# Mutations in a nanobody designed against a Roseibium NIPSNAP family protein

The target was a NIPSNAP family protein from Roseibium.

Target sequence: MLYDHRTYTCRPGTIKKHLKLYGEHGYDVQRKHLGQPVVYGAVESGNVNSYVHIWVYKDAADRAQRRAALGADPAWQAYLTKSADAAFLVSQVNQLMLPTAFFDPSET

Starting nanobody, numbered sequentially along the chain: EVQLVESGGGLVQTGDSLRLSCAASGSISNIKLAAWFRQAPGKQRELVARVQSDGSTKYADFAKVRFTISRDTAKQTVYLQMSSLRPEDTAVYYCAVIASDDWYWGQGTQVTVSS

This is the structural model for those sequences.
Amino acid sequence: MLYDHRTYTCRPGTIKKHLKLYGEHGYDVQRKHLGQPVVYGAVESGNVNSYVHIWVYKDAADRAQRRAALGADPAWQAYLTKSADAAFLVSQVNQLMLPTAFFDPSET
Amino acid sequence: EVQLVESGGGLVQTGDSLRLSCAASGSISNIKLAAWFRQAPGKQRELVARVQSDGSTKYADFAKVRFTISRDTAKQTVYLQMSSLRPEDTAVYYCAVIASDDWYWGQGTQVTVSS
């Protein structure tokens, strides 16, 4: 199991517009290739201009293969172009994580 | 880890020209879109220009006349030619590309335009 924890930050006042753009043009194609995300949520307190999404893979090879398929999809490329033109997004950070021995994700 | 590296920034005078360059520190395949952004002191980052793999471009209104984005696909390099520079163009300029499935961001290069 390999988790990819991603934090994306938008310009102040634009996160709702950005998430609308993503929900309309990006979410379905990203799920098609990466599967159901573990978490997808807007930050409610703290840096409220950010959102967090977590994806799960079998291993690094699975992540590389599924992300390559996503990147080749014209619908995903079209979403990324719309995102670039809108310029809502100002940073992206990710952390690859391994599950701890005591954590069983099937129990939640 | 592949990183974008911007160069060509510096201190110039009003009316001068600069050419910014952006190159990858390693191999990046299938660049679909390249863009320049800028962030002036106390302001938010804004799009300056972008170019897609088919050659189509988009410019911010302030850049349409004075700036030209281009790319050299053989060298995997993105350029921003800036002419008739003004003090309000003073900012950190960031290169970004879309490759495969995500954005790759540079660390920025400072452009300072004095009167």
């Amino acid at each position: 199991m390999l988790y990819d924890h991603r934090t994306y930050t938008c310009r102040p006042g634009t996160i709702k517009k950005h998430l609308k753009l993503y929900g309309e043009h990006g979410y379905d194609v990203q799920r098609k290739h990466l599967g159901q995300p573990v978490v997808y949520g807007a930050v409610e307190s703290g840096n409220v201009n950010s959102y967090v999404h977590i994806w799960v893979y079998k291993d690094a090879a699975d992540r590389a293969q599924r992300r390559a398929a996503l990147g080749a999809d014209p619908a995903w490329q079209a979403y990324l172009t719309k995102s670039a033109d809108a310029a809502f997004l100002v940073s992206q950070v990710n952390q690859l994580m391994l599950p701890t021995a005591f954590f069983d994700p099937s129990e939640t | 880890e592949v990183q974008l590296v911007e160069s060509g920034g510096g201190l110039v005078q009003t009316g001068d020209s600069l050419r910014l360059s952006c190159a990858a520190s390693g191999s990046i395949s299938n660049i679909k879109l390249a863009a320049w952004f800028r962030q002036a002191p106390g302001k938010q980052r804004e799009l300056v220009a972008r170019v897609q793999s088919d050659g189509s471009t988009k410019y911010a209104d302030f850049a349409k006349v004075r700036f030209t984005i281009s790319r050299d696909t053989a060298k995997q390099t993105v350029y921003l030619q800036m002419s008739s520079l003004r003090p309000e163009d003073t900012a950190v300029y960031y290169c970004a590309v879309i490759a495969s499935d995500d954005w790759y961001w540079g660390q920025g290069t400072q452009v300072t335009v004095s009167s």

All structures and binding outcomes described here were predicted by computation, and none was measured.

## I98R+S100A

I98R+S100A was predicted to destabilize the complex severely. In the starting design's CDR3, I98 rested against target L80, while S100 only grazed target G71 and W76. The candidate could not be placed reliably on the target. A charged arginine plausibly suited the leucine surface poorly, although the effects of the two mutations were not separated. The starting design remained the parent sequence.

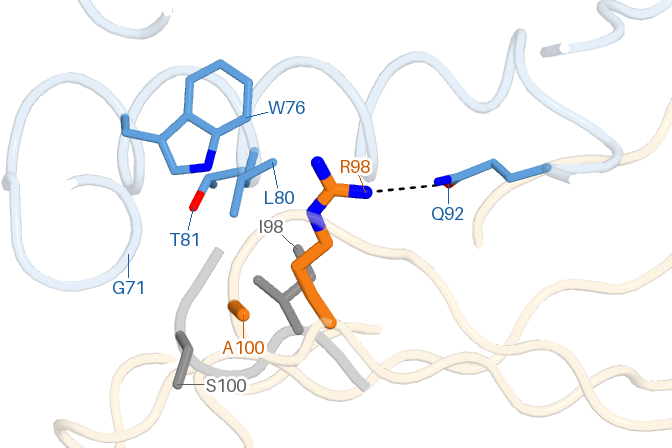
I98R+S100A is shown with the old side chains in gray, the new ones in orange, and target G71, W76, L80, T81 and Q92 in blue. Here and below, any dashes link polar atoms that lie close in one sampled model; some don't hold up in repeat predictions, and the text doesn't count them.

## K58S

K58S left predicted binding essentially unchanged and was not kept. The CDR2 lysine had lain against target D85, whereas the shorter serine made no consistent contact, and binder K32 also lost its packing against target Q77. Neither lysine contact therefore appeared essential.

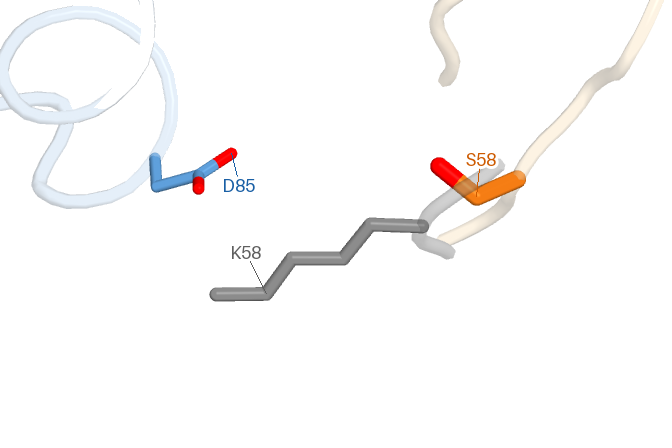
Binder mutation K58S is shown with target D85.

## I98Q

The I98Q candidate was expected to be a much weaker binder and was discarded. Glutamine replaced the branched hydrocarbon that had met target L80, and no dependable binding mode emerged. Because glutamine is neutral, the result suggested that losing the nonpolar fit was harmful even without an added charge.

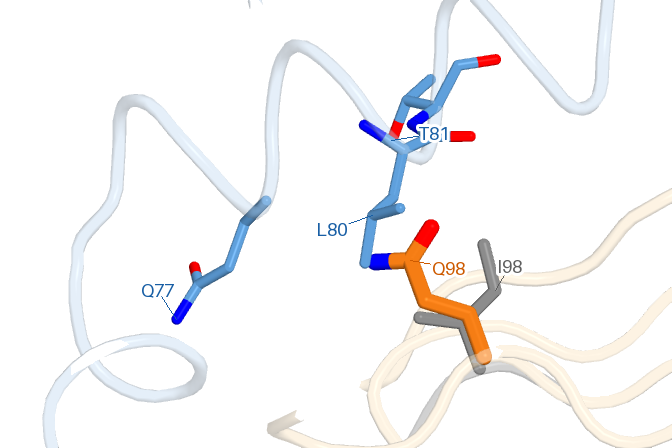
I98Q appears alongside target Q77, L80 and T81.

## W103Y

W103Y was predicted to destabilize the complex, so the parent sequence was retained. The CDR3 tryptophan had packed against target A84 and Q92, but with tyrosine the nanobody's placement became uncertain. The smaller, more polar ring may have covered this surface less effectively than the indole.

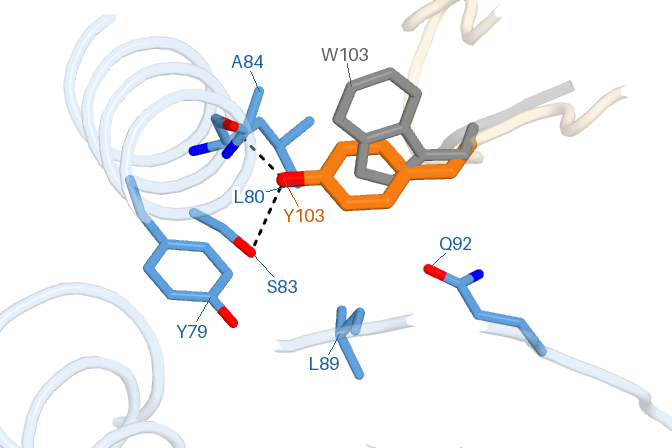
W103Y is drawn with target residues including L80, A84, L89 and Q92.

## D102F

A large destabilization was predicted for D102F, which was dropped. In CDR3, D102 had formed salt bridges with target R6 and R67 and a hydrogen bond with target Q92. The candidate had no well-defined bound structure, possibly because a bulky ring with no polar groups fitted poorly among these partners.

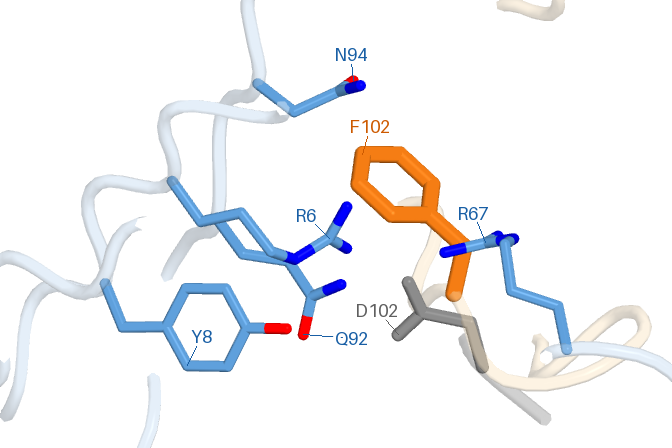
D102F is shown with target R6, Y8, R67, Q92 and N94.

## Q52E

The Q52E candidate was expected to bind about as well as the parent sequence and was not adopted. Q52 in CDR2 had only brushed target T81. Glutamate brought a negative charge near target D85, while binder R50 gained a hydrogen bond to the backbone of target A84. The repulsion and the new bond may have offset each other.

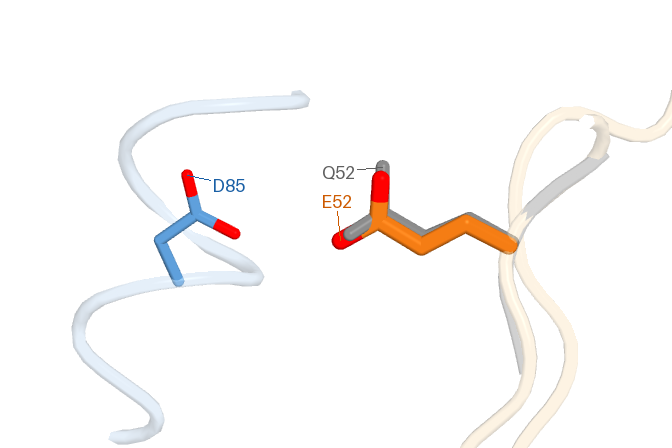
Q52E is shown with target D85, with the old binder superimposed on the new pose.

## K58R+S100Q

K58R+S100Q was predicted to have little effect on the stability of the complex. Binder R58 preserved the packing against target D85 and added a salt bridge to it. Binder Q100 lightly touched target G71, where serine had skimmed both G71 and W76. The extra ion pair brought no evident net benefit, and neither mutation was carried forward.

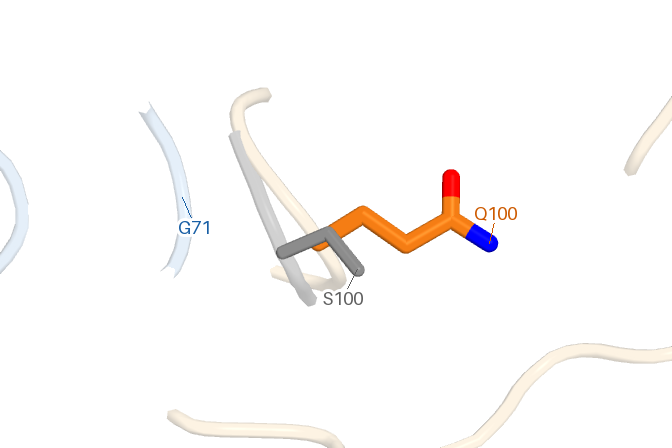
The S100Q mutation is drawn with target G71.

## S100E+W103Y

With S100E+W103Y, the nanobody was expected to be a weaker binder, and the pair was set aside. S100 had been marginal to the interface, whereas W103 had covered target A84 and Q92. The candidate's own contacts could not be assigned with confidence. Its outcome resembled that of W103Y alone, so loss of the tryptophan may have been enough to explain it.

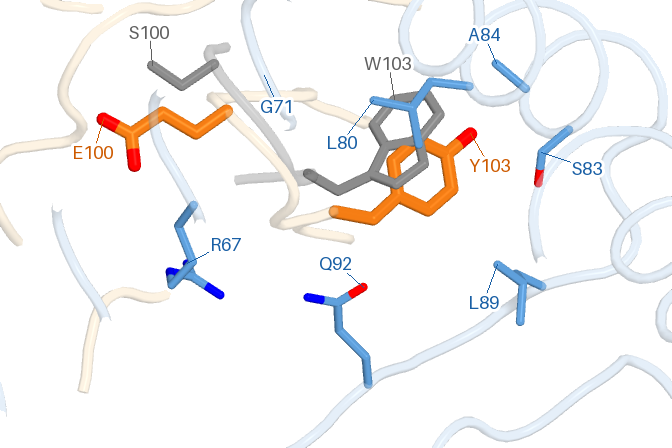
S100E+W103Y appears with target residues including R67, G71, A84 and Q92.

## D102E

D102E was predicted to stabilize the complex, and this candidate became the parent sequence. Glutamate kept the salt bridges to target R6 and R67, though the hydrogen bond to target Q92 was absent from this model. In the framework, binder Q44 gained a hydrogen bond to the backbone of target P12. The changed side chain may have let the nanobody settle differently, but the local contacts alone did not explain the gain.

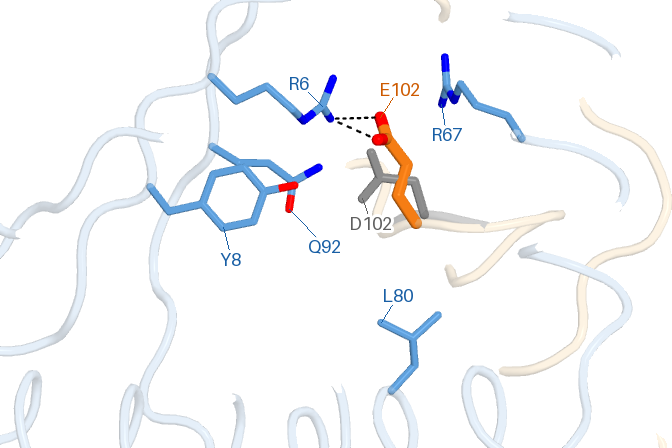
D102E is shown with target R6, Y8, R67, L80 and Q92.

## D101Y+E102Q

The D101Y+E102Q candidate was expected to be a far weaker binder and was not retained. Binder D101 had packed against target R67 and L70, with a salt bridge to R67 and a backbone hydrogen bond to target W76. Binder E102 had paired with target R6 and R67. No reliable arrangement was found after the change. The bulk of tyrosine, the removal of both negative charges, or the two together could have been responsible.

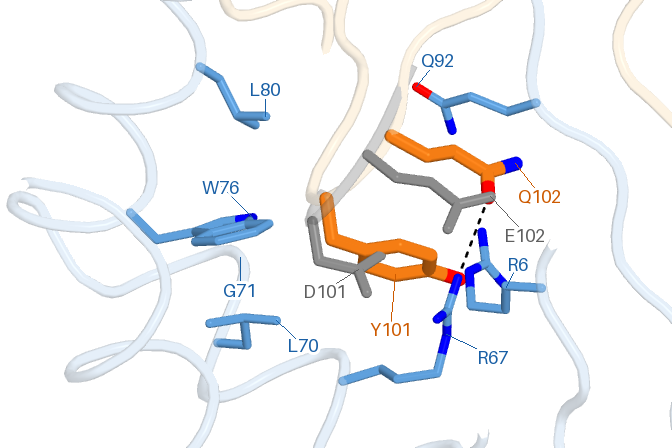
D101Y+E102Q is drawn with target residues including R6, R67, L70 and W76.

## I98G

I98G was predicted to destabilize the complex greatly and was rejected. Glycine removed the side chain that had contacted target L80, leaving the binding mode unresolved. Lost hydrophobic packing was a likely cause, perhaps compounded by a more flexible CDR3.

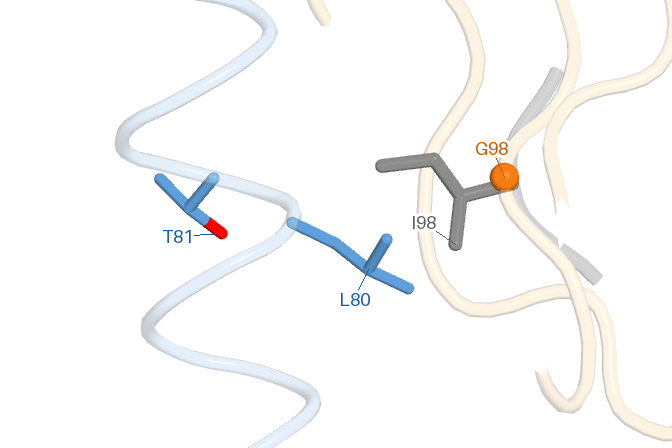
I98G appears with target L80 and T81.

## I98E

Much weaker binding was expected for I98E, and the parent sequence again stood. A carboxylate replaced the nonpolar group next to target L80, and the complex could not be modelled convincingly. Together with the other substitutions here, this pointed to a need for hydrophobic bulk at binder position 98.

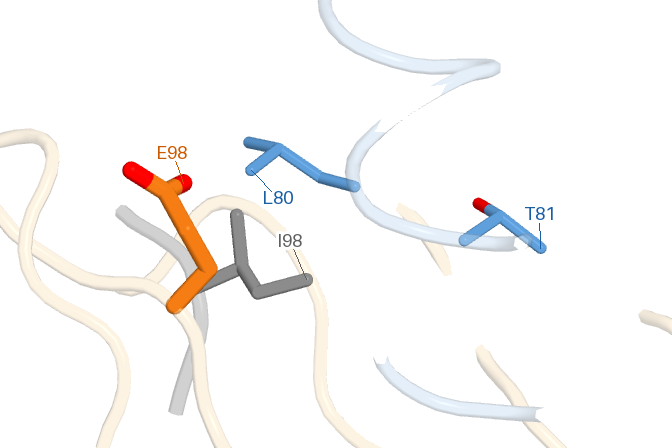
I98E is shown with target L80 and T81.

## K32F

K32F was predicted to stabilize the complex substantially and joined D102E in the parent sequence. The CDR1 lysine had by then made only glancing contact with target Q77, whereas phenylalanine packed against it. A flat aromatic ring probably covered this part of the target helix better than a flexible, charged chain. The gain came despite the loss of packing between binder W105 and target Q92.

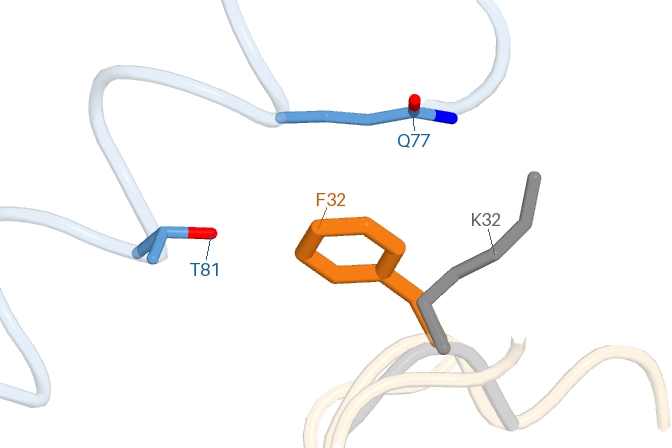
K32F is drawn with target Q77 and T81.

## E102N

The E102N candidate was expected to be a stronger binder and was carried forward. In the parent sequence, E102 had formed salt bridges with target R6 and R67 and a hydrogen bond with target Q92. Asparagine instead hydrogen-bonded to both arginines, suggesting that this position needed suitable polar groups more than a charge.

Other contacts shifted too. Binder F32 gained packing against target L80, binder F37 met target A84, and binder D101 gained a backbone hydrogen bond to target R6 while losing that to W76. Binder L33 lost contact with target T81, as did the hydrogen bond from binder Q44 to target P12. The benefit may thus have reflected a wider adjustment.

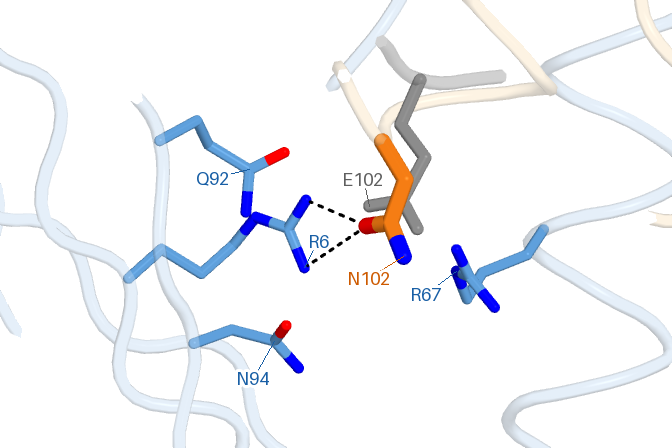
E102N appears with target R6, R67, Q92 and N94.

## A99K+D101S

A99K+D101S was predicted to stabilize the complex, and both mutations were kept. Binder A99 had scarcely reached target R67, and K99 found no steady partner. Binder D101 had made salt bridges to target R6 and R67, backbone hydrogen bonds to R6 and Y8, and packing contacts with R67 and L70. Serine exchanged these for a hydrogen bond and packing with target W76.

Binder Q44 recovered its bond to the target P12 backbone, binder W103 traded contact with target S83 for Q92, and binder F37 left target A84. A small polar residue may have fitted better beside W76, but neither mutation was tested alone.

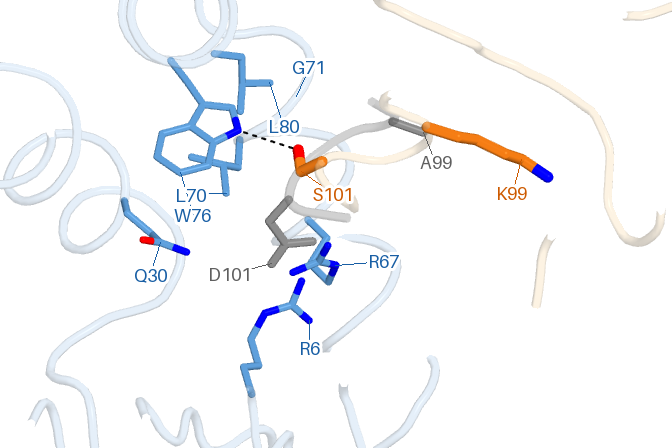
A99K+D101S is shown with target residues including R6, R67, L70 and W76.

## L33R

For L33R, severe destabilization was predicted, and the mutation was not kept. The CDR1 leucine had rested on target A84, while the arginine candidate had no trustworthy bound position. A long, charged side chain was probably hard to accommodate against this small nonpolar residue.

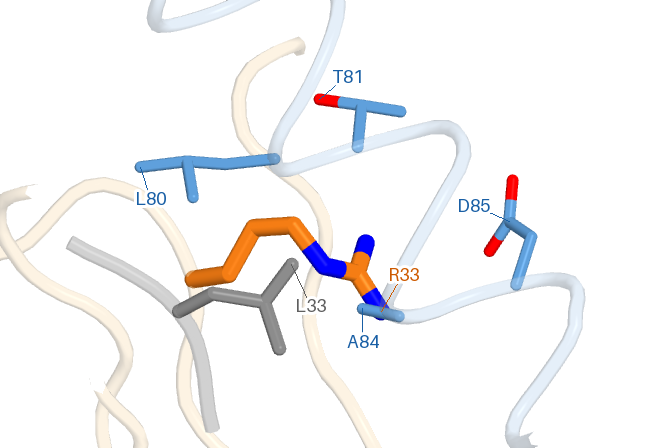
L33R is drawn with target L80, T81, A84 and D85.

## K32F+A99K+D101S+D102N

The best design overall carried K32F+A99K+D101S+D102N, with position 102 having passed through glutamate. It was expected to be a much stronger binder than the starting nanobody, and its interface was modelled with confidence.

Final sequence: EVQLVESGGGLVQTGDSLRLSCAASGSISNIFLAAWFRQAPGKQRELVARVQSDGSTKYADFAKVRFTISRDTAKQTVYLQMSSLRPEDTAVYYCAVIKSSNWYWGQGTQVTVSS

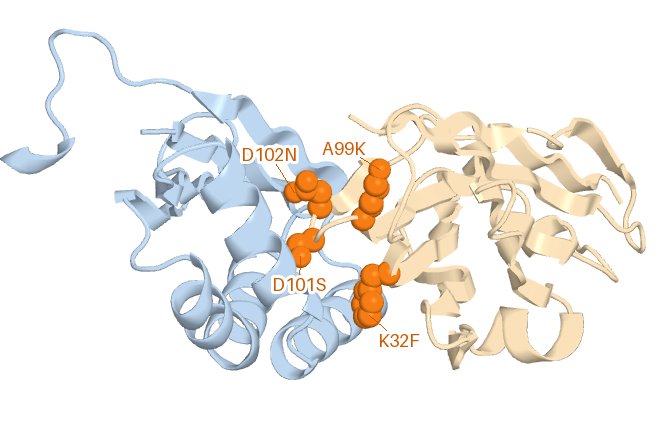
The whole final complex is shown with the target in pale blue, the binder in pale orange, and side chains that differ from the start as orange spheres.

Against the target helix spanning W76 to D85, the predictions favored nonpolar binder side chains: an aromatic ring at position 32 against Q77 and L80, isoleucine at 98 against L80, leucine at 33 against A84, and tryptophan at 103 across A84 and the nearby L89 and Q92. The intervening part of CDR3 fared best with compact polar residues. Asparagine at 102 hydrogen-bonded to target R6, R67 and Q92, and serine at 101, favored in combination with K99, met target W76.

Binder framework residues F37, Q44, R45 and W105 and the salt bridge from binder R50 to target D85 extended the interface, but their importance was not tested. The changes tried at binder positions 52 and 58 made little difference. The predictions argued against polar or charged residues or glycine at 98, arginine at 33, phenylalanine at 102, tyrosine at 103, and the pairing of Y101 with Q102.